A binder for this site must cover a patch of mixed chemistry, in which nonpolar side chains lie among charged ones across strands, loops and a short helix. The target is a yippee-like protein from flowering plants (Mesangiospermae), possibly one domain of it, and the binder is a nanobody. All structures and binding effects here come from a computer model, not from measurement.

Target: MLRCTMILFLKLFRHGRAFLFSHAMNITVGPKEDRHLMTGLHTVADVHCVDCREVLGWKYERAYEASQKYKEGKFILEKSKIVRDNW

Starting nanobody: QVQLQESGGGLVQAGGSLRLSCAASGHTSSIIDMGWFRQAPGKEREFVGAINLLDDKTSYADSVKDRFTISRDNAKNTVYLEMNNLKPEDTAVYYCAAETFGPRRPGEPMSKTYWGQGTQVTVSS

This is the structural model for those sequences.
Amino acid sequence: MLRCTMILFLKLFRHGRAFLFSHAMNITVGPKEDRHLMTGLHTVADVHCVDCREVLGWKYERAYEASQKYKEGKFILEKSKIVRDNW
Amino acid sequence: QVQLQESGGGLVQAGGSLRLSCAASGHTSSIIDMGWFRQAPGKEREFVGAINLLDDKTSYADSVKDRFTISRDNAKNTVYLEMNNLKPEDTAVYYCAAETFGPRRPGEPMSKTYWGQGTQVTVSS
Repeated sequence: MLRCTMILFLKLFRHGRAFLFSHAMNITVGPKEDRHLMTGLHTVADVHCVDCREVLGWKYERAYEASQKYKEGKFILEKSKIVRDNW
Repeated sequence: QVQLQESGGGLVQAGGSLRLSCAASGHTSSIIDMGWFRQAPGKEREFVGAINLLDDKTSYADSVKDRFTISRDNAKNTVYLEMNNLKPEDTAVYYCAAETFGPRRPGEPMSKTYWGQGTQVTVSS
């Protein structure tokens, strides 16, 4: 299985199987939907690879709790589905 | 898949302190947030606080801000709730919760919340 290649300008954090990124390339953002996450209501959108169309994670479109607004505009992506080019 | 075990609950006098622990086991690499909720008799479960395991950012409900602190031990997959200046209104069953990030299945959201069994905290006046 080929993994999607992404050009990432800024990796903010990594824990376990997930990366949090401020920017992501070679992705498409799906429809917005509301989700009740453990930390409150968010509007998110699934993020897909432009090449293989596999779901990679989601984008935080909006956070309704003030403490969570720092996530807005950021991407949480699954580590196993992305590769880093050596550049 | 993820199991959560709380410990550290008990009886404490008003003004006192207590530290709760939550140990995670199972597929812990999929956890992205851990936190605490509480439920008093006759009330709905309410958010107490959480820590984002990606960046260690913490958040708290207004009612416990300044009195409660969440921290973690990465080596042990354990999150703590340090409760200071306890009040009778803090009396509740405290639940640990974890939110995971993982493969999407039909009919399931990409994230899932797991809950512990709860530990009783009783604050006497």

Numbering runs sequentially along each chain, without an antibody scheme. Every substitution is in the nanobody, and each mutant is made from and compared with the template, the best design so far.

## Mutant 1

Q: What follows from arginine in place of Leu54 and leucine in place of Ser111?

A: The mutant is far less likely to bind, by the model. In the template, Leu54 of CDR2 lies against target Arg14, His15, Ala18 and Ile76, and Ser111 of CDR3 against target Trp58. Charge may suit the leucine's partly nonpolar site poorly, but no reliable structure emerges to separate the two effects.

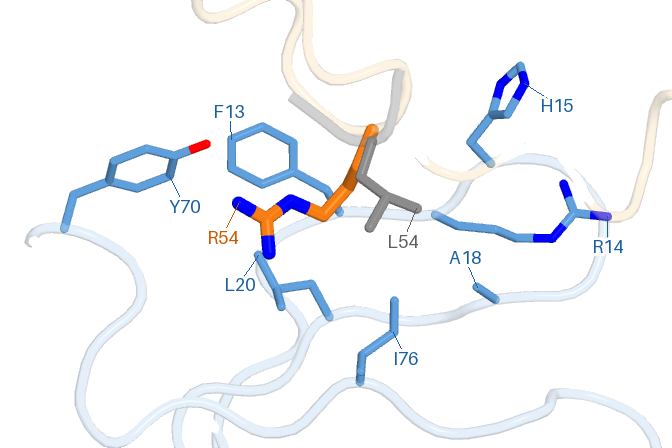
Arginine in place of Leu54, overlaid on the template's pose near target Arg14, His15 and Ile76, with the old side chain gray, the new orange and target residues blue. Dashes in these pictures mark polar contacts in a single prediction; only those that persist from model to model count as bonds in the text.

## Mutant 2

Q: How does valine in place of Ile32 fare alongside phenylalanine in place of Leu54?

A: Predicted affinity holds about level. Phe54 additionally reaches target Phe13, Phe19 and Leu20, while the shorter Val32 in CDR1 keeps target Ile76 but loses Trp58. Gain and loss may cancel.

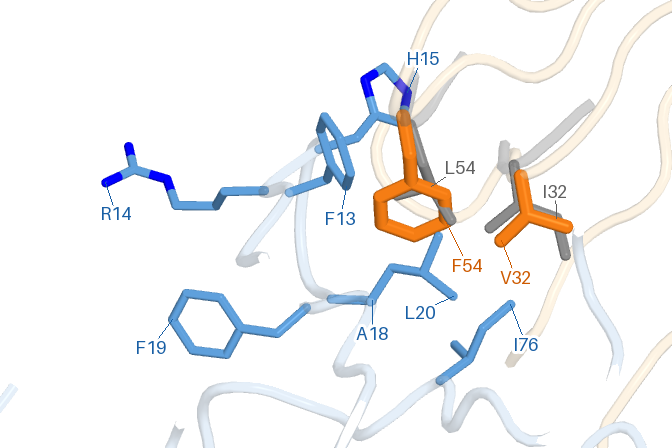
Phenylalanine in place of Leu54 and valine in place of Ile32, with target Phe13, Leu20 and Ile76.

## Mutant 3

Q: What about isoleucine in place of Leu54 and asparagine in place of Glu99?

A: The pair is expected to reduce affinity sharply, and the mutant cannot be placed reliably. Glu99 in CDR3 rests against target Leu37 and Met38 and hydrogen-bonds to the latter's backbone. Asparagine may be too short for this, or isoleucine's branching may fit badly.

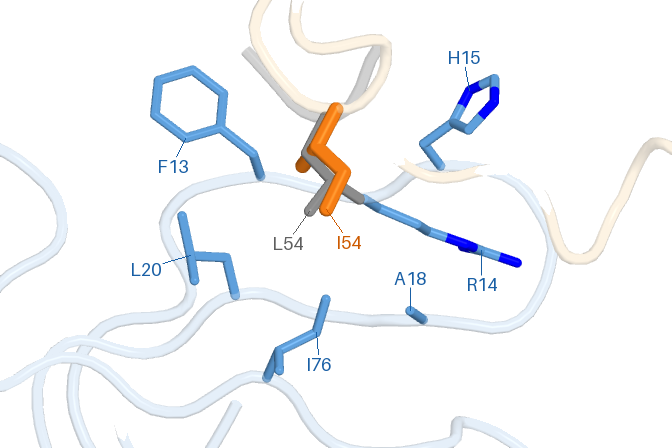
Isoleucine in place of Leu54, with target Arg14, His15 and Ile76.

## Mutant 4

Q: What happens with arginine in place of Leu54 and valine in place of Phe101?

A: Binding is less likely, by the model. The CDR3 ring of Phe101 spans target Ala18, Gly57, Trp58, Ile76, Leu77 and Glu78. Valine probably covers less of these strands, though the pose is uncertain and arginine could also be responsible.

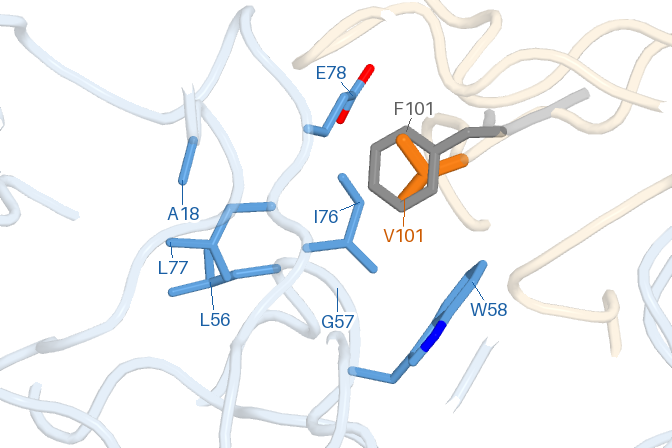
Valine in place of Phe101, with target Trp58, Ile76 and Glu78.

## Mutant 5

Q: What comes of asparagine in place of Asp33 and aspartate in place of Asn52?

A: Expected affinity stays much the same. Asp52 in CDR2 trades a hydrogen bond to target Tyr70 for a salt bridge with target Lys71, and Asn33 in CDR1 settles against target Met38. The nanobody's Arg104 loses its salt bridge to target Asp46, perhaps offsetting these gains.

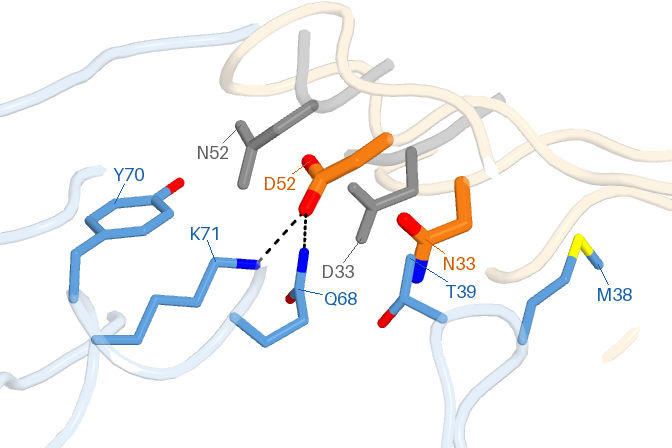
Aspartate in place of Asn52 and asparagine in place of Asp33, with target Met38, Tyr70 and Lys71.

## Mutant 6

Q: How does the model judge threonine in place of Ser29 and glycine in place of Lys57?

A: They are expected to reduce affinity, and no dependable pose results. Ser29 in CDR1 forms a backbone hydrogen bond with target Arg17, and Lys57 in CDR2 leans on target Tyr70. Glycine has no side chain to offer that ring, a plausible but unproven cause.

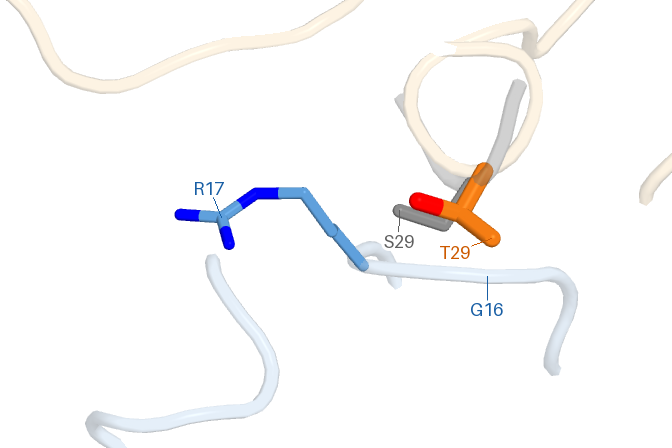
Threonine in place of Ser29, with target Gly16 and Arg17.

## Mutant 7

Q: What of glycine in place of Ala50 and tyrosine in place of Ala98?

A: This mutant is less likely to bind, by the model, and its placement is uncertain. Both alanines, in CDR2 and CDR3, only graze target Met38, so contacts explain little. The substitutions might disturb the nanobody's own shape.

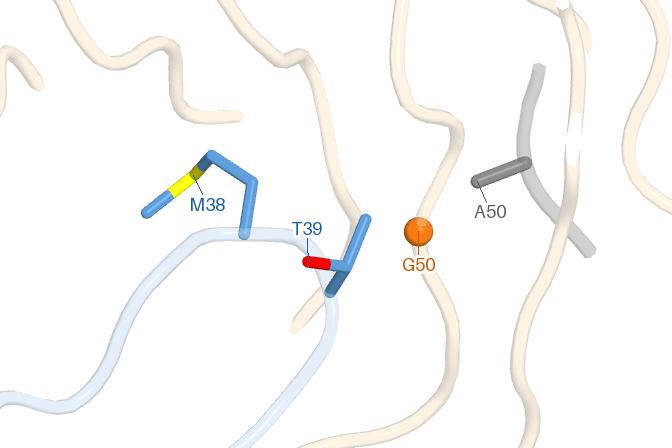
Glycine in place of Ala50, with target Met38 and Thr39.

## Mutant 8

Q: What results from threonine in place of Leu53 and phenylalanine in place of Lys57?

A: Little changes in predicted affinity. Thr53 in CDR2 gives up leucine's packing and backbone hydrogen bond with target His15, while Phe57 still meets target Tyr70. Position 57 apparently needs no positive charge.

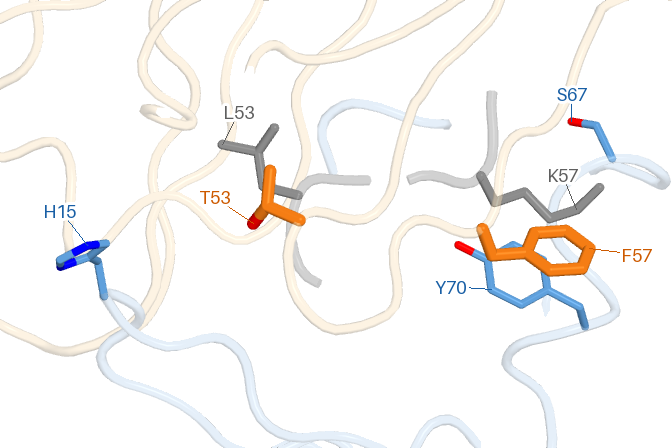
Phenylalanine in place of Lys57 and threonine in place of Leu53, with target His15 and Tyr70.

## Mutant 9

Q: And phenylalanine in place of Ser29 with valine in place of Lys57?

A: The mutant is about as likely to bind, by the model. Phe29 retains the bond to target Arg17, which uses only backbone atoms, and Val57 maintains contact with target Tyr70.

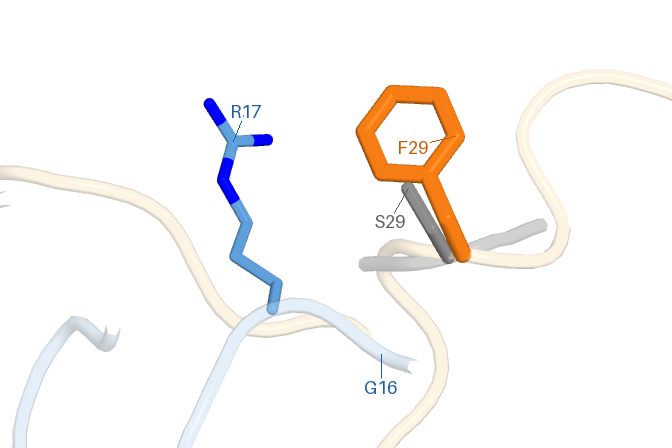
Phenylalanine in place of Ser29, with target Gly16 and Arg17.

## Mutant 10

Q: What do glutamine in place of Glu99 and glutamate in place of Phe101 do?

A: A large reduction in affinity is expected, with no trustworthy structure. Glutamate would put charge where the ring covers target Trp58 and Ile76, which is probably costly. Losing the charge at position 99, beside target Met38, may also matter.

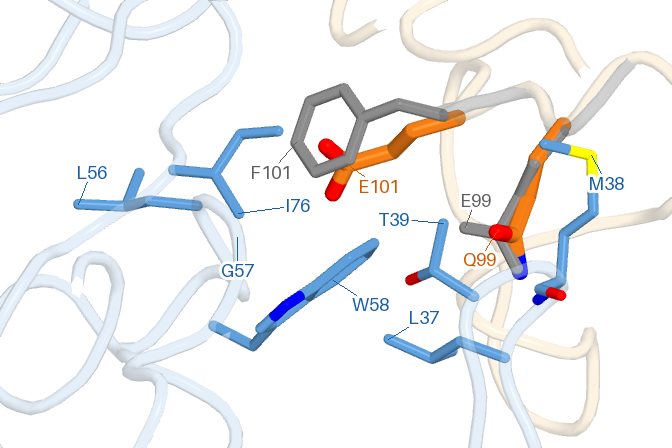
Glutamate in place of Phe101 and glutamine in place of Glu99, overlaid on the template's pose near target Met38, Trp58 and Ile76.

## Mutant 11

Q: What is the effect of glycine in place of Ser30 and isoleucine in place of Leu53?

A: Predicted affinity is essentially unchanged. CDR1 position 30 merely brushes target Arg17 either way. Ile53 still touches target His15 without the backbone hydrogen bond, which again seems dispensable.

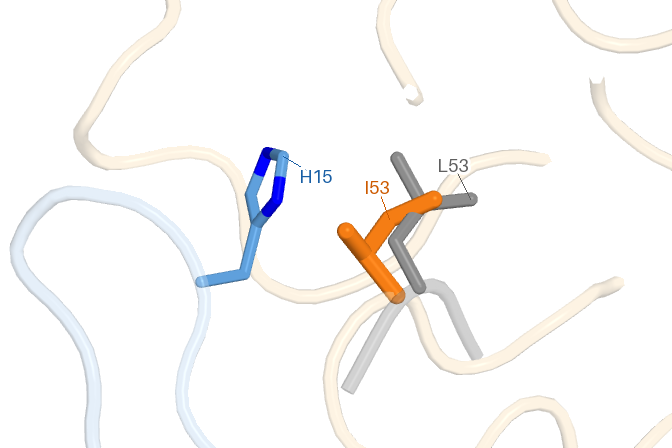
Isoleucine in place of Leu53, with target His15.

## Mutant 12

Q: How about isoleucine in place of Lys57 and valine in place of Thr113?

A: Binding is about equally likely, by the model. Ile57 keeps target Tyr70 covered, and Val113 in CDR3 makes fuller contact with target Met38, without evident benefit.

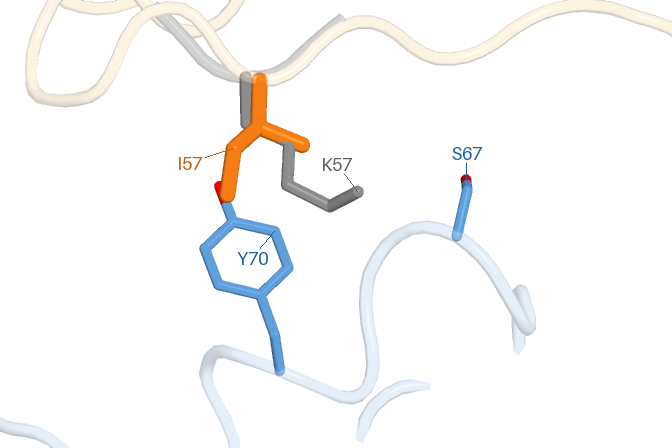
Isoleucine in place of Lys57, with target Ser67 and Tyr70.

## Mutant 13

Q: What follows from threonine in place of Met34 and threonine in place of Asp55?

A: The pair is expected to enhance affinity, and this mutant becomes the template. Thr55 in CDR2 stays against target Phe13 and Tyr70 but loses the hydrogen bond to the tyrosine, while neighboring Leu54 gains target Leu20. CDR1 position 34 hardly meets the target before or after, so any contribution from it is probably indirect.

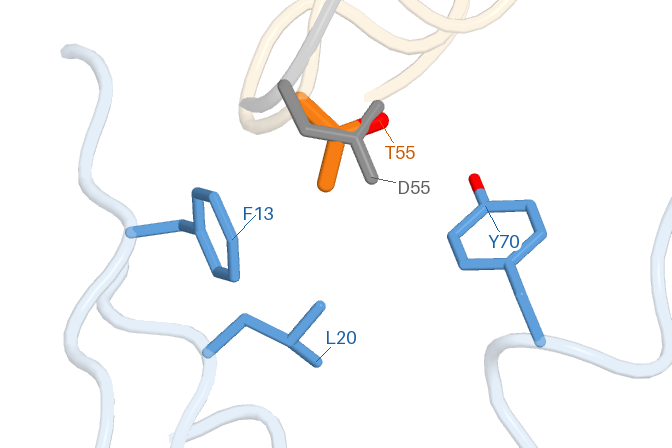
Threonine in place of Asp55, with target Phe13, Leu20 and Tyr70.

## Mutant 14

Q: What happens with aspartate in place of Thr55 and phenylalanine in place of Met110?

A: Affinity is expected to fall, so the template stands. Asp55 moves from target Phe13 and Tyr70 to Leu20. In CDR3, Phe110 keeps target Trp58 but exchanges Val55 and Gly57 for Arg35 and Val44, and the nanobody's Ser111 loses target Trp58. A rigid ring may fit here less well than flexible methionine.

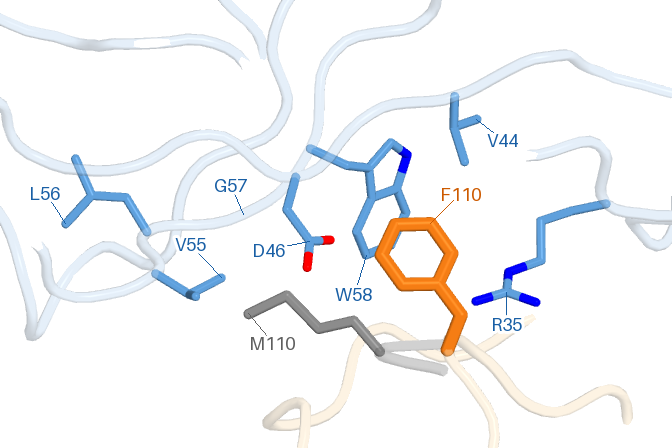
Phenylalanine in place of Met110, with target Arg35, Val44, Val55 and Trp58.

## Mutant 15

Q: What about lysine in place of Ser59 and arginine in place of Ala97?

A: By the model, binding is far less likely, and no pose is dependable. Ala97 in CDR3 sits against target Met38, where a long, charged side chain may not fit. Ser59 in CDR2 only skims target Ser67 and Gln68, though lysine there could contribute.

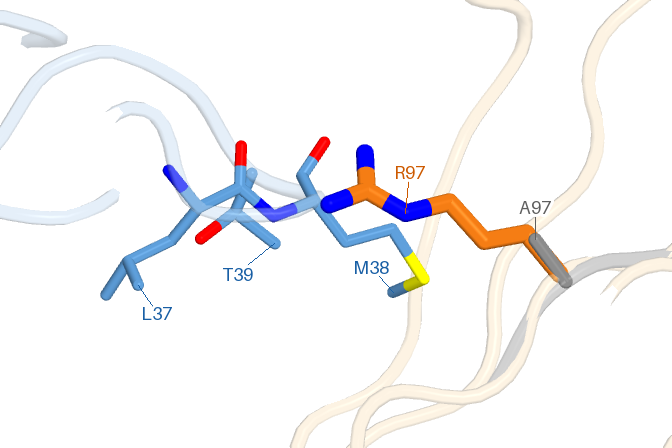
Arginine in place of Ala97, overlaid on the template's pose near target Leu37, Met38 and Thr39.

## Mutant 16

Q: How do glutamate in place of Asp33 and threonine in place of Lys57 fare?

A: They are expected to enhance affinity, and both pass into the template. Glu33 keeps the salt bridge that Asp33 makes in the template with target Lys71 but leaves Met38, and Thr57 still meets target Tyr70. The nanobody's Ser59 and Arg104 gain hydrogen bonds to target Gln68 and the target Val55 backbone, respectively. Longer reach at 33 or less positive charge near the target's lysine may help.

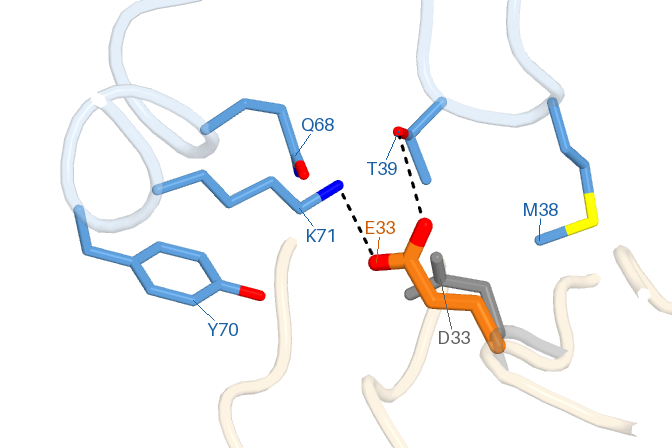
Glutamate in place of Asp33, with target Met38, Gln68 and Lys71.

## Mutant 17

Q: What comes of phenylalanine in place of Ser29 and aspartate in place of Thr55?

A: The mutant is more likely to bind, by the model, and replaces the template. Phe29 preserves the backbone bond to target Arg17, and Asp55 shifts from target Phe13 to Leu20. The nanobody's Glu33 gains target Met38, and its Phe101 gains target Arg17. Both substitutions appeared earlier in mutants that did not improve, so their value seems to depend on context.

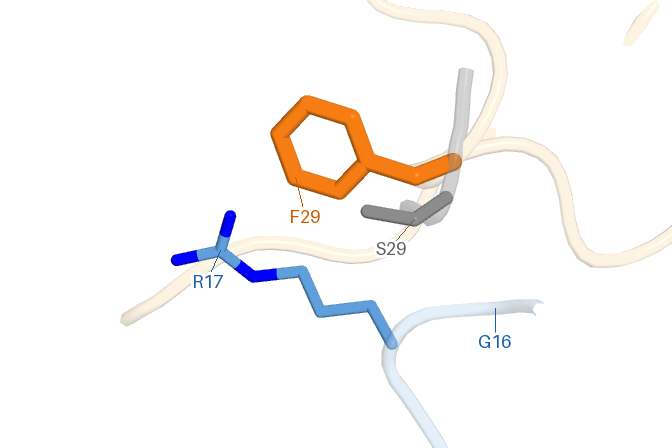
Phenylalanine in place of Ser29, with target Gly16 and Arg17.

## What the target wants

Mutant 17 is the best overall, differing from the start at Phe29, Glu33, Thr34 and Thr57. It is far more likely to bind, by the model, although its predicted interface is only moderately confident.

Final nanobody: QVQLQESGGGLVQAGGSLRLSCAASGHTFSIIETGWFRQAPGKEREFVGAINLLDDTTSYADSVKDRFTISRDNAKNTVYLEMNNLKPEDTAVYYCAAETFGPRRPGEPMSKTYWGQGTQVTVSS

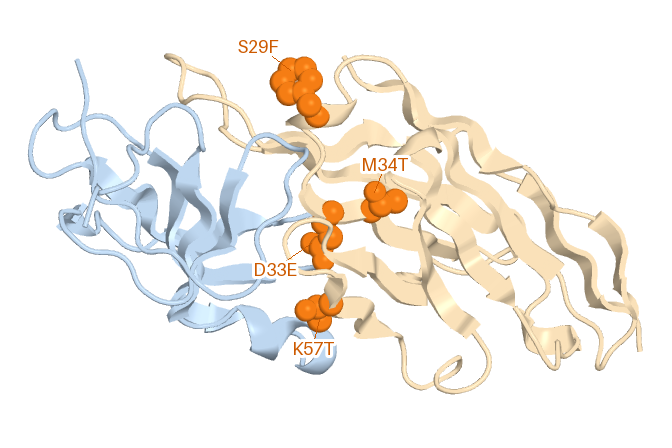
The final complex, with the target pale blue, the nanobody pale orange and side chains that differ from the start as orange spheres.

Since substitutions came in pairs, individual preferences remain inferences. The predictions favor a nonpolar core, with Phe101 over target Trp58 and Ile76, leucine or phenylalanine at 54 near target Ala18 and Leu20, and Met110 beside target Trp58. Around target Met38, they favor keeping Ala97 small and retaining Glu99.

At the edges, they favor glutamate at 33 facing target Lys71, a backbone hydrogen bond from 29 to target Arg17, and a side chain at 57 against target Tyr70, with threonine in the best design. Positions 30 and 53 appear tolerant. They argue against charge at 54 or 101, a small side chain at 101, bulk at 97 or 98, a ring at 110, and glycine at 50 or 57.